The starting design is a nanobody that sits against excinuclease ABC subunit C from bacteria, using all three CDR loops and part of its framework. All structures and binding outcomes here are computed predictions, not measured results.

Target, possibly a single domain: MSEALKEEAREILETLSLTSFESCYPLSRDFETVPSNPGFYAFRHRRKGILYIGIGNNLRRRFRNGHKALSWAFVDRLDSDDVRIAIVEMGRRTPLEVEYLETRMIQSARPGYNTRMK

Starting binder: QVQLVETGGGLVQAGGSLRLSCAASGNISSIFFMGWFRQAPGKQRELVAAIFRGGNTDYADSVKGRFTISRDNTKGSVYLQMNSLKPEDTAVYYCAAAVYISPTKLTGYWGRGTQVTVSS

Co-folded model of the target and the binder:
């Protein structure tokens, strides 16, 4: 079980990292192109890679209501054309599995916006 | 096209309070978020507080519990209540807005800044 979840975390992180940038979701108004499904997500920068990793029960609502990674991207003066969202749908995973997978991926990738204090 | 005008800065003793105001005009219906950013001499500009169109807020850790951002939903005005001020809060405070200029493109607008000085 634990080893299977470790491998699954690597697979999800690989998908979030390697989905072509052009296939990722743009920062559309009200995030209308983003599915309303539960899922894992990463804010991806065209050149810097993964900025932030997270989970949500309704991804569109999660982003539409406002997200701290977007305020950090604004502080860093990133062009909105260079930031998109990679998504892996949550599927049949339990809440405990989802928390483990998210934690494992963040520990492995150490995205700057997950760890930024200031 | 959005214009931002800050007011409320000034000199205050440590432990005191100030309230900053930011008036937004122009195409305010397209604002995604507004916020306050600050820059002290020799330091990088940093987020202080932001309020998003959906109502979520974000705060720098250094100001949590002391500063409160709020919004007048009808006017697009944003306020920063700064309590328990410390000398390290001394900076130029900028109002900023992230605004949709097309369905998928955000651009930033900045105010001129207002000086806040906290003396010990």
């Amino acid at each position: 079980m634990s080893e299977a979840l470790k491998e699954e975390a690597r697979e999800i992180l690989e998908t979030l990292s390697l989905t072509s940038f052009e296939s990722c979701y743009p920062l559309s108004r009200d995030f209308e192109t983003v599915p309303s499904n539960p899922g894992f997500y990463a804010f991806r920068h065209r050149r810097k890679g993964i900025l932030y990793i997270g989970i949500g029960n309704n991804l569109r609502r999660r982003f539409r209501n406002g997200h701290k990674a977007l305020s950090w991207a604004f502080v860093d003066r990133l062009d909105s054309d260079d930031v998109r969202i990679a998504i892996v749908e949550m599927g049949r995973r339990t809440p405990l599995e989802v928390e483990y997978l998210e934690t494992r991926m963040i520990q492995s990738a150490r995205p700057g916006y997950n760890t930024r204090m200031k | 096209q959005v214009q931002l005008v800050e007011t409320g800065g000034g000199l205050v003793q440590a432990g005191g309070s100030l309230r900053l105001s930011c008036a937004a005009s122009g195409n305010i219906s397209s604002i995604f978020f507004m916020g306050w950013f600050r820059q002290a001499p020799g330091k990088q500009r940093e987020l202080v507080a932001a309020i998003f169109r959906g109502g979520n807020t974000d705060y720098a850790d250094s100001v949590k519990g002391r500063f409160t951002i709020s919004r007048d939903n009808t006017k697009g005005s944003v306020y920063l209540q700064m309590n328990s001020l410390k000398p390290e809060d001394t900076a130029v405070y900028y109002c900023a807005a992230a605004v949709y200029i097309s369905p998928t493109k955000l651009t930033g607008y900045w105010g001129r800044g207002t000086q806040v000085t906290v003396s010990s």

Numbering is sequential along each chain and follows no antibody scheme. The binder's F33, F37, A96, A98 and W110 surround the target's helical F74. CDR2 lies along target residues N65 to S71, while CDR3 meets the target's P26 to R29 loop and makes salt bridges from binder K105 to target D79 and D81. This design is the current lead.

What does G to Y at position 108, in CDR3, do? The calculation disfavors it. The ring packs against target F74, which glycine only grazed, but binder A98 loses F74, and binder F33 and D58 lose their contacts with target S71. The added bulk may displace its neighbors.

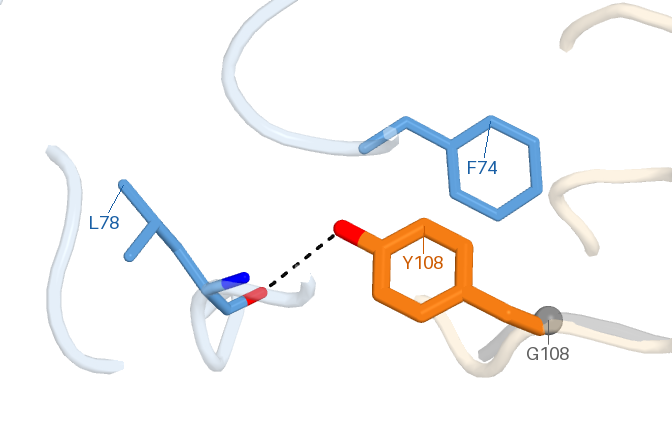
G to Y at position 108 near target F74 and L78, with the old side chain gray, the new one orange and target residues blue. Dashes in these pictures mark polar contacts in a single prediction; the text goes by what most predictions agree on, which may be fewer bonds.

How does a variant fare with F to L at position 52, G to D at position 54 and L to I at position 106? It is strongly disfavored. Binder F52 had rested on target G66 and H67, but no reliable placement emerges for the variant, so contacts cannot identify the cause.

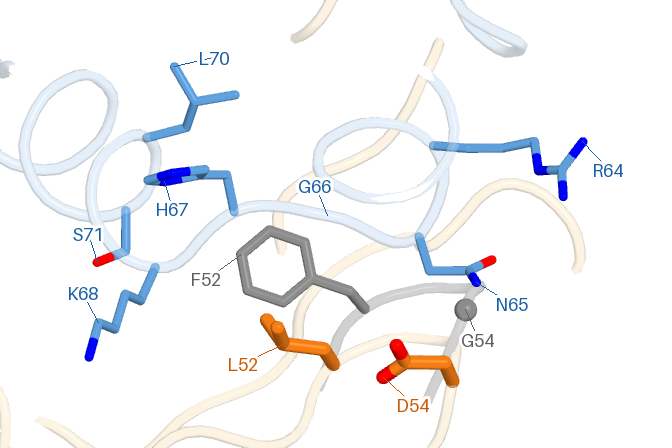
F to L at position 52 and G to D at position 54, with target R64 through K68.

What about F to Y at position 33, R to K at position 53 and A to T at position 98, one in each CDR? The calculation strongly disfavors the set and finds no dependable binding arrangement. Two new hydroxyls may suit the nonpolar surroundings of target F74 poorly, though neither is tested alone.

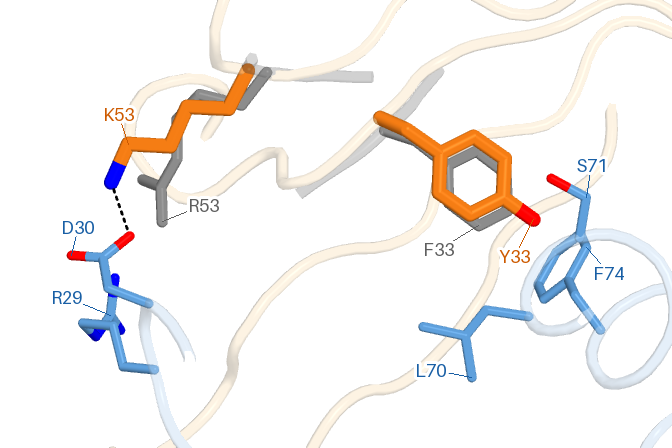
F to Y at position 33 and R to K at position 53, with target R29, D30, S71 and F74.

What follows from L to Q at position 106, in CDR3? This variant is strongly disfavored, and its position on the target becomes uncertain. Leucine's hydrogen bond to target S80 uses backbone atoms that glutamine shares, so that bond does not explain the result. A nonpolar side chain may help shape the loop.

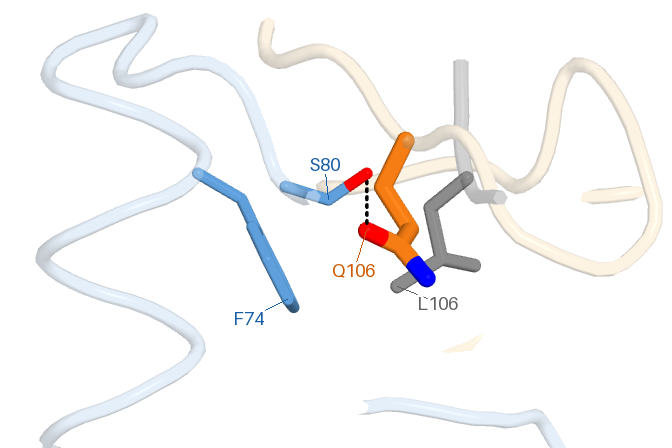
L to Q at position 106, with target F74 and S80.

How does F to A at position 32, in CDR1, compare? It is favored by the calculation and becomes the current lead. Alanine gives up the ring's packing against target F31 and L70, but binder F33 and F52 now reach L70, and binder R53 hydrogen-bonds to the backbone of target R29. This resettling may outweigh the loss.

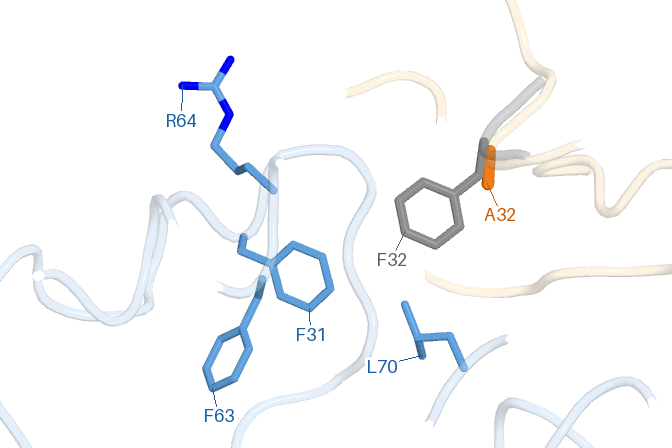
F to A at position 32, with target F31, F63, R64 and L70.

What happens with D to N at position 58, in CDR2? The calculation strongly favors it, and it joins A32 in the current lead. Both side chains lie against target K68 and hydrogen-bond to target S71, which binder L47 now also touches, while two contacts elsewhere disappear. Despite the nearby lysine, a neutral amide may be easier to bury here than a charged carboxylate.

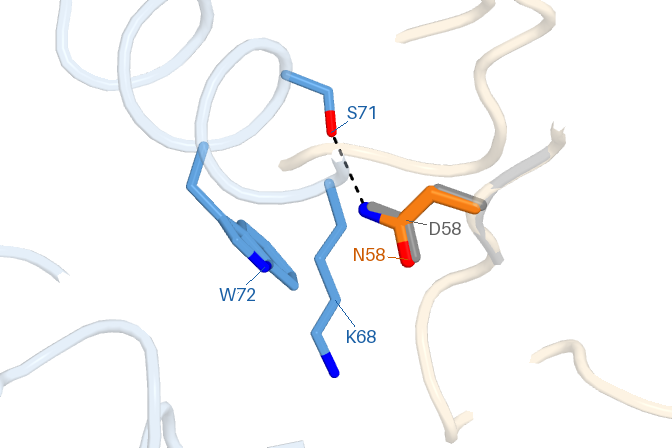
D to N at position 58, with target K68, S71 and W72.

What does R to E at position 53, in CDR2, bring? It is strongly disfavored. Arginine sits near the like-charged target R29 but forms a salt bridge with target D30. Glutamate pairs with R29 instead, and binder S30 loses its hydrogen bond to that arginine. Relieving an apparent repulsion seems to cost more than it returns.

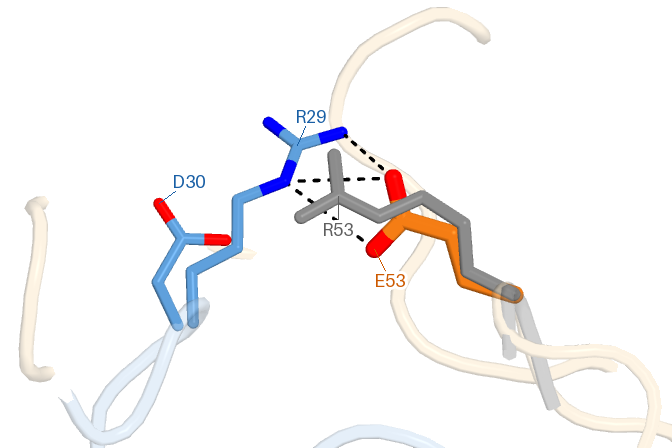
R to E at position 53, with target R29 and D30.

And A to G at position 98, in CDR3? The calculation disfavors it by a wide margin. Without the methyl group, this position hardly reaches target F74, and binder F33 comes away from target L70 and S71. Alanine probably fills a small space and steadies the packing around it.

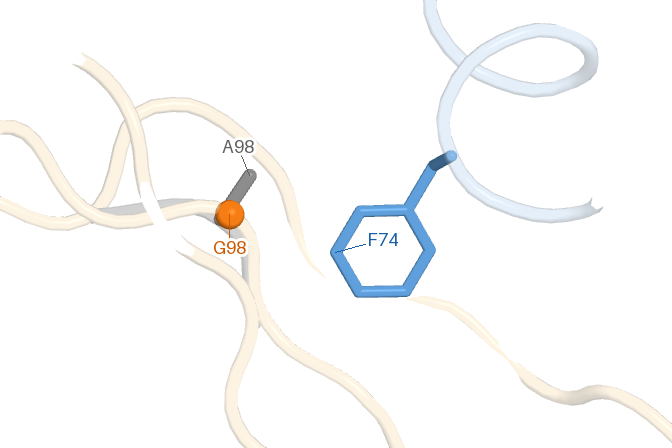
A to G at position 98, with target F74.

How does G to N at position 55, in CDR2, turn out? It is disfavored. Glycine brushes target N65, whereas asparagine finds no lasting partner, and binder N56 loses its backbone bond to N65 and its packing against target G66. The turn may need a shape that glycine adopts more easily.

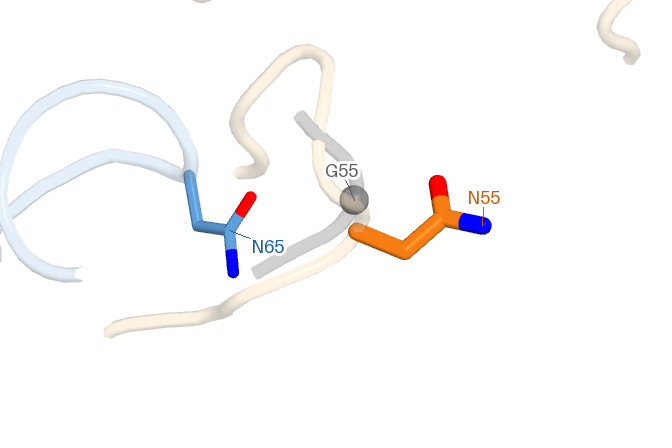
G to N at position 55, with target N65.

What is the effect of N to W at position 58? The variant is strongly disfavored by the calculation. Tryptophan still lies against target K68 but lacks the hydrogen bond to target S71, and binder F52 and N56 lose some packing. Together with the aspartate comparison, this suggests a site for a compact, neutral hydrogen-bonding group.

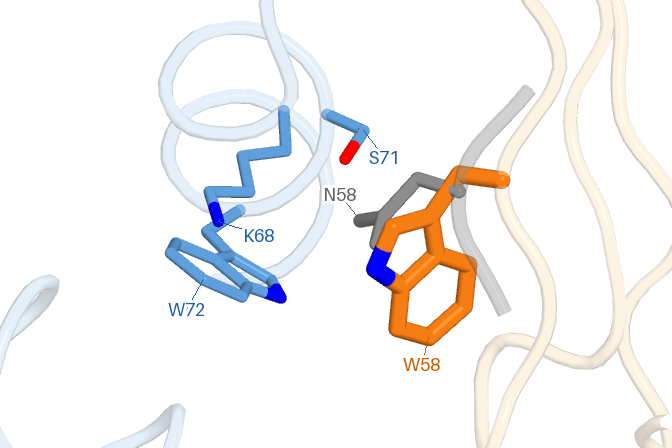
N to W at position 58, with target K68, S71 and W72.

What comes of R to I at position 53, A to G at position 97 and Y to F at position 100? Together they are strongly disfavored. Isoleucine loses the salt bridge to target D30, while position 97 remains at the fringe of target F74. Phenylalanine keeps the packing against target S28 and R29 but drops the hydrogen bond to the S28 backbone. Binder N56 also loses contacts, and the contributions cannot be separated.

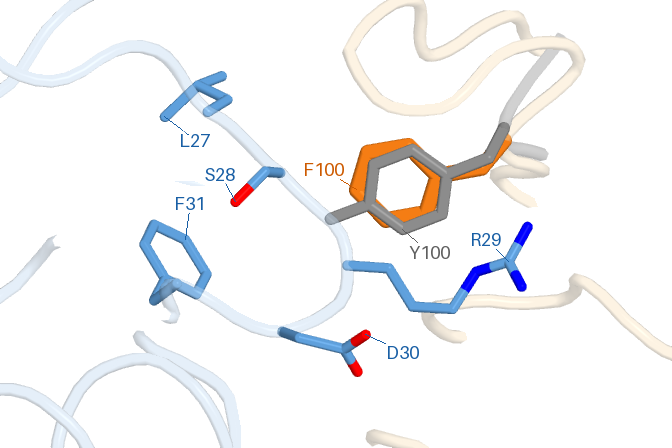
Y to F at position 100, with target L27 through F31.

How does Y to R at position 100, in CDR3, fare? The calculation disfavors it. Arginine bonds to the backbone of target L27 in place of S28, stops packing against S28 and brings positive charge beside target R29. Binder S30 also loses its bond to R29. Repulsion and poorer packing are both plausible causes.

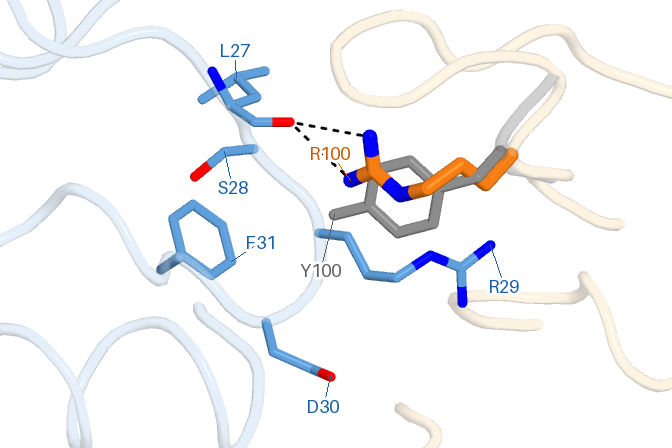
Y to R at position 100, with target L27 through F31.

What about N to D at position 56, in CDR2? It is heavily disfavored. Asparagine nestles against target N65 and G66 and hydrogen-bonds to both backbones, but aspartate merely skims target R62. A carboxylate cannot donate a hydrogen bond as the amide can, which may release this part of the loop.

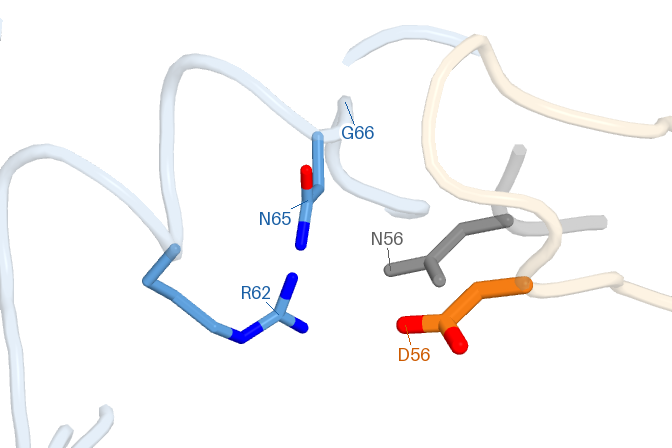
N to D at position 56, with target R62, N65 and G66.

What results from A to F at position 32, F to L at position 33 and T to I at position 57? The calculation favors the combination, and all three enter the current lead. In CDR1, the restored F32 again meets target F31 and L70, while L33 keeps target S71 and F74 but leaves L70. Position 57, in CDR2, has no stable contact before or after. Binder Y100 gains a bond to the backbone of target L27, and binder L106 gains packing against target S80. The smaller leucine may make room for F32, but no single substitution can be credited.

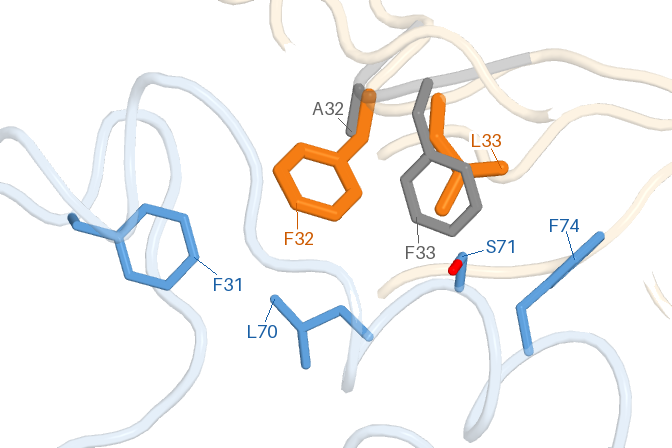
A to F at position 32 and F to L at position 33, with target F31, L70, S71 and F74.

How do L to H at position 33, F to M at position 52 and Y to T at position 100 compare? This variant is strongly disfavored, with no trustworthy model of the complex. The replaced residues had covered target F74, H67 and R29, respectively, so three patches change at once and the cause remains open.

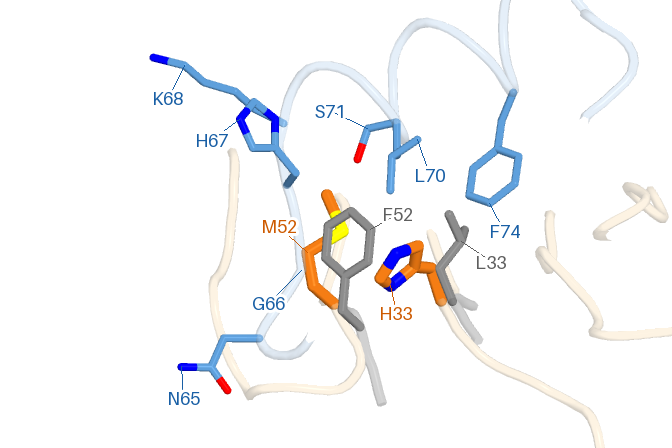
L to H at position 33 and F to M at position 52, with target G66, H67, S71 and F74.

What happens with N to D at position 58, Y to D at position 100 and P to I at position 103? The calculation strongly disfavors them and cannot place the binder with confidence. The first reverses a favored substitution, the second removes a ring from target S28 and R29, and the third may loosen a backbone that bonded to R29. Any could contribute.

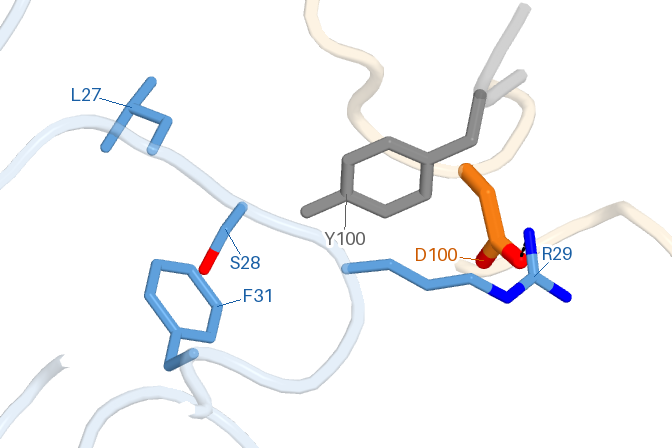
Y to D at position 100, with target L27, S28, R29 and F31.

What does G to A at position 54, in CDR2, do? It is disfavored. Alanine packs against target N65, which glycine scarcely touched, but binder N56 trades its backbone-to-backbone bond with N65 for a side-chain one. Binder S29 and L33 also lose contacts with target R29 and S71, respectively. Even a methyl group may shift the loops.

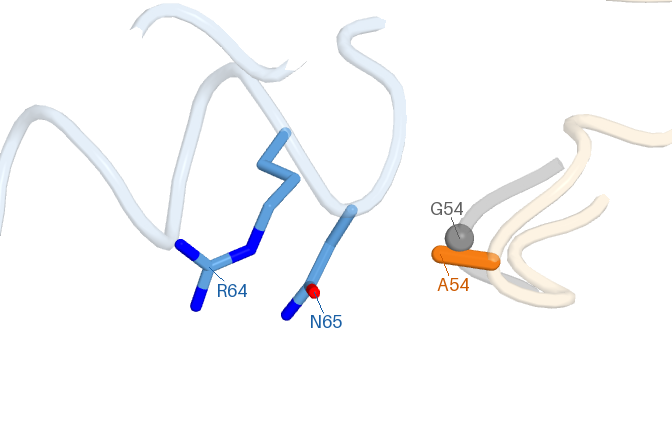
G to A at position 54, with target R64 and N65.

And L to V at position 106? The calculation disfavors this substitution. Valine keeps the backbone hydrogen bond to target S80 but no longer packs against it, and binder Y100 loses its bond to target L27. Leucine's reach appears to matter along with its nonpolar character.

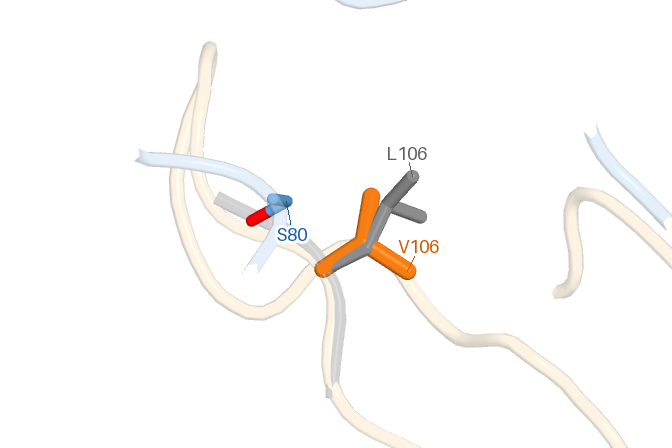
L to V at position 106, with target S80.

How does a variant fare with S to I at position 30, F to Y at position 52 and G to R at position 54? It is strongly disfavored. Isoleucine replaces a hydrogen bond to target R29 with packing, tyrosine adds hydrogen bonds to target S71 and the H67 backbone, and arginine presses against the like-charged target R64. Repulsion and lost bonds may outweigh the gains, though the substitutions are not tested separately.

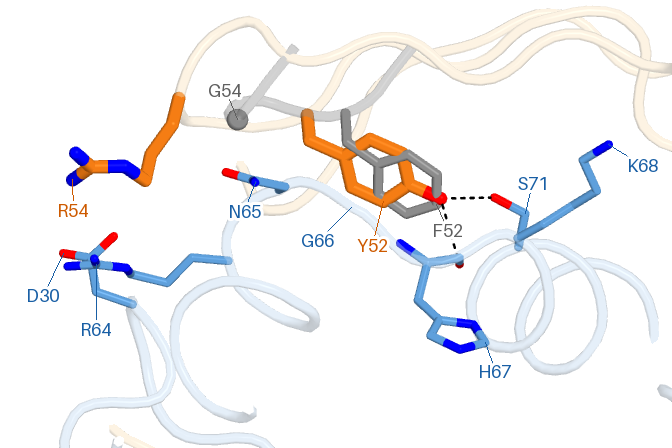
F to Y at position 52 and G to R at position 54, with target R64 through K68 and S71.

The best design overall differs from the start by F to L at position 33, T to I at position 57 and D to N at position 58. The calculation strongly favors it over the starting design, and its interface is predicted with confidence.

Final binder: QVQLVETGGGLVQAGGSLRLSCAASGNISSIFLMGWFRQAPGKQRELVAAIFRGGNINYADSVKGRFTISRDNTKGSVYLQMNSLKPEDTAVYYCAAAVYISPTKLTGYWGRGTQVTVSS

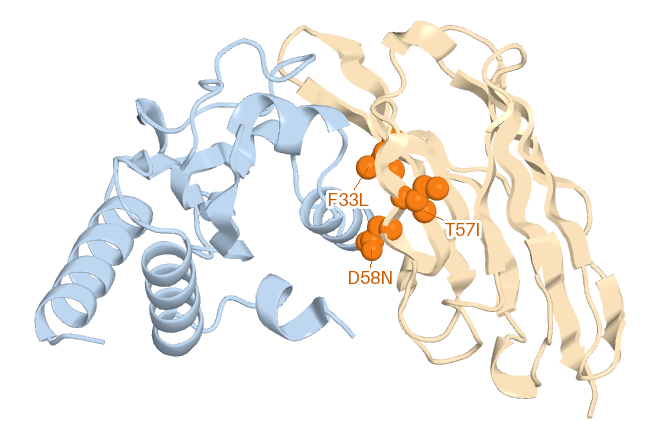
The final complex, with the target pale blue, the binder pale orange and side chains that differ from the start as orange spheres.

Against this target, the predictions favor a close-fitting nonpolar pocket around target F74, built from binder L33, F37, A96, A98 and W110. Binder positions 32 and 33 seem best chosen together: alanine is favored at 32 beside F33, yet phenylalanine returns in the best design beside L33.

Along target N65 to S71, they favor neutral amides at binder positions 56 and 58, with glycines at 54 and 55 and F52 retained. At the target's P26 to R29 loop, the favored design keeps binder S30 for its hydrogen bond, Y100 for both packing and hydrogen bonding, and R53 despite the like charge nearby. Near target D79 to D81, it keeps the positive charge of binder K105 and the full-length leucine at 106.

The predictions argue against acidic residues at binder positions 53, 56 and 58, large rings at 58 and 108, arginine at 100 and glycine at 98. A new contact or salt bridge is best judged alongside the contacts it displaces.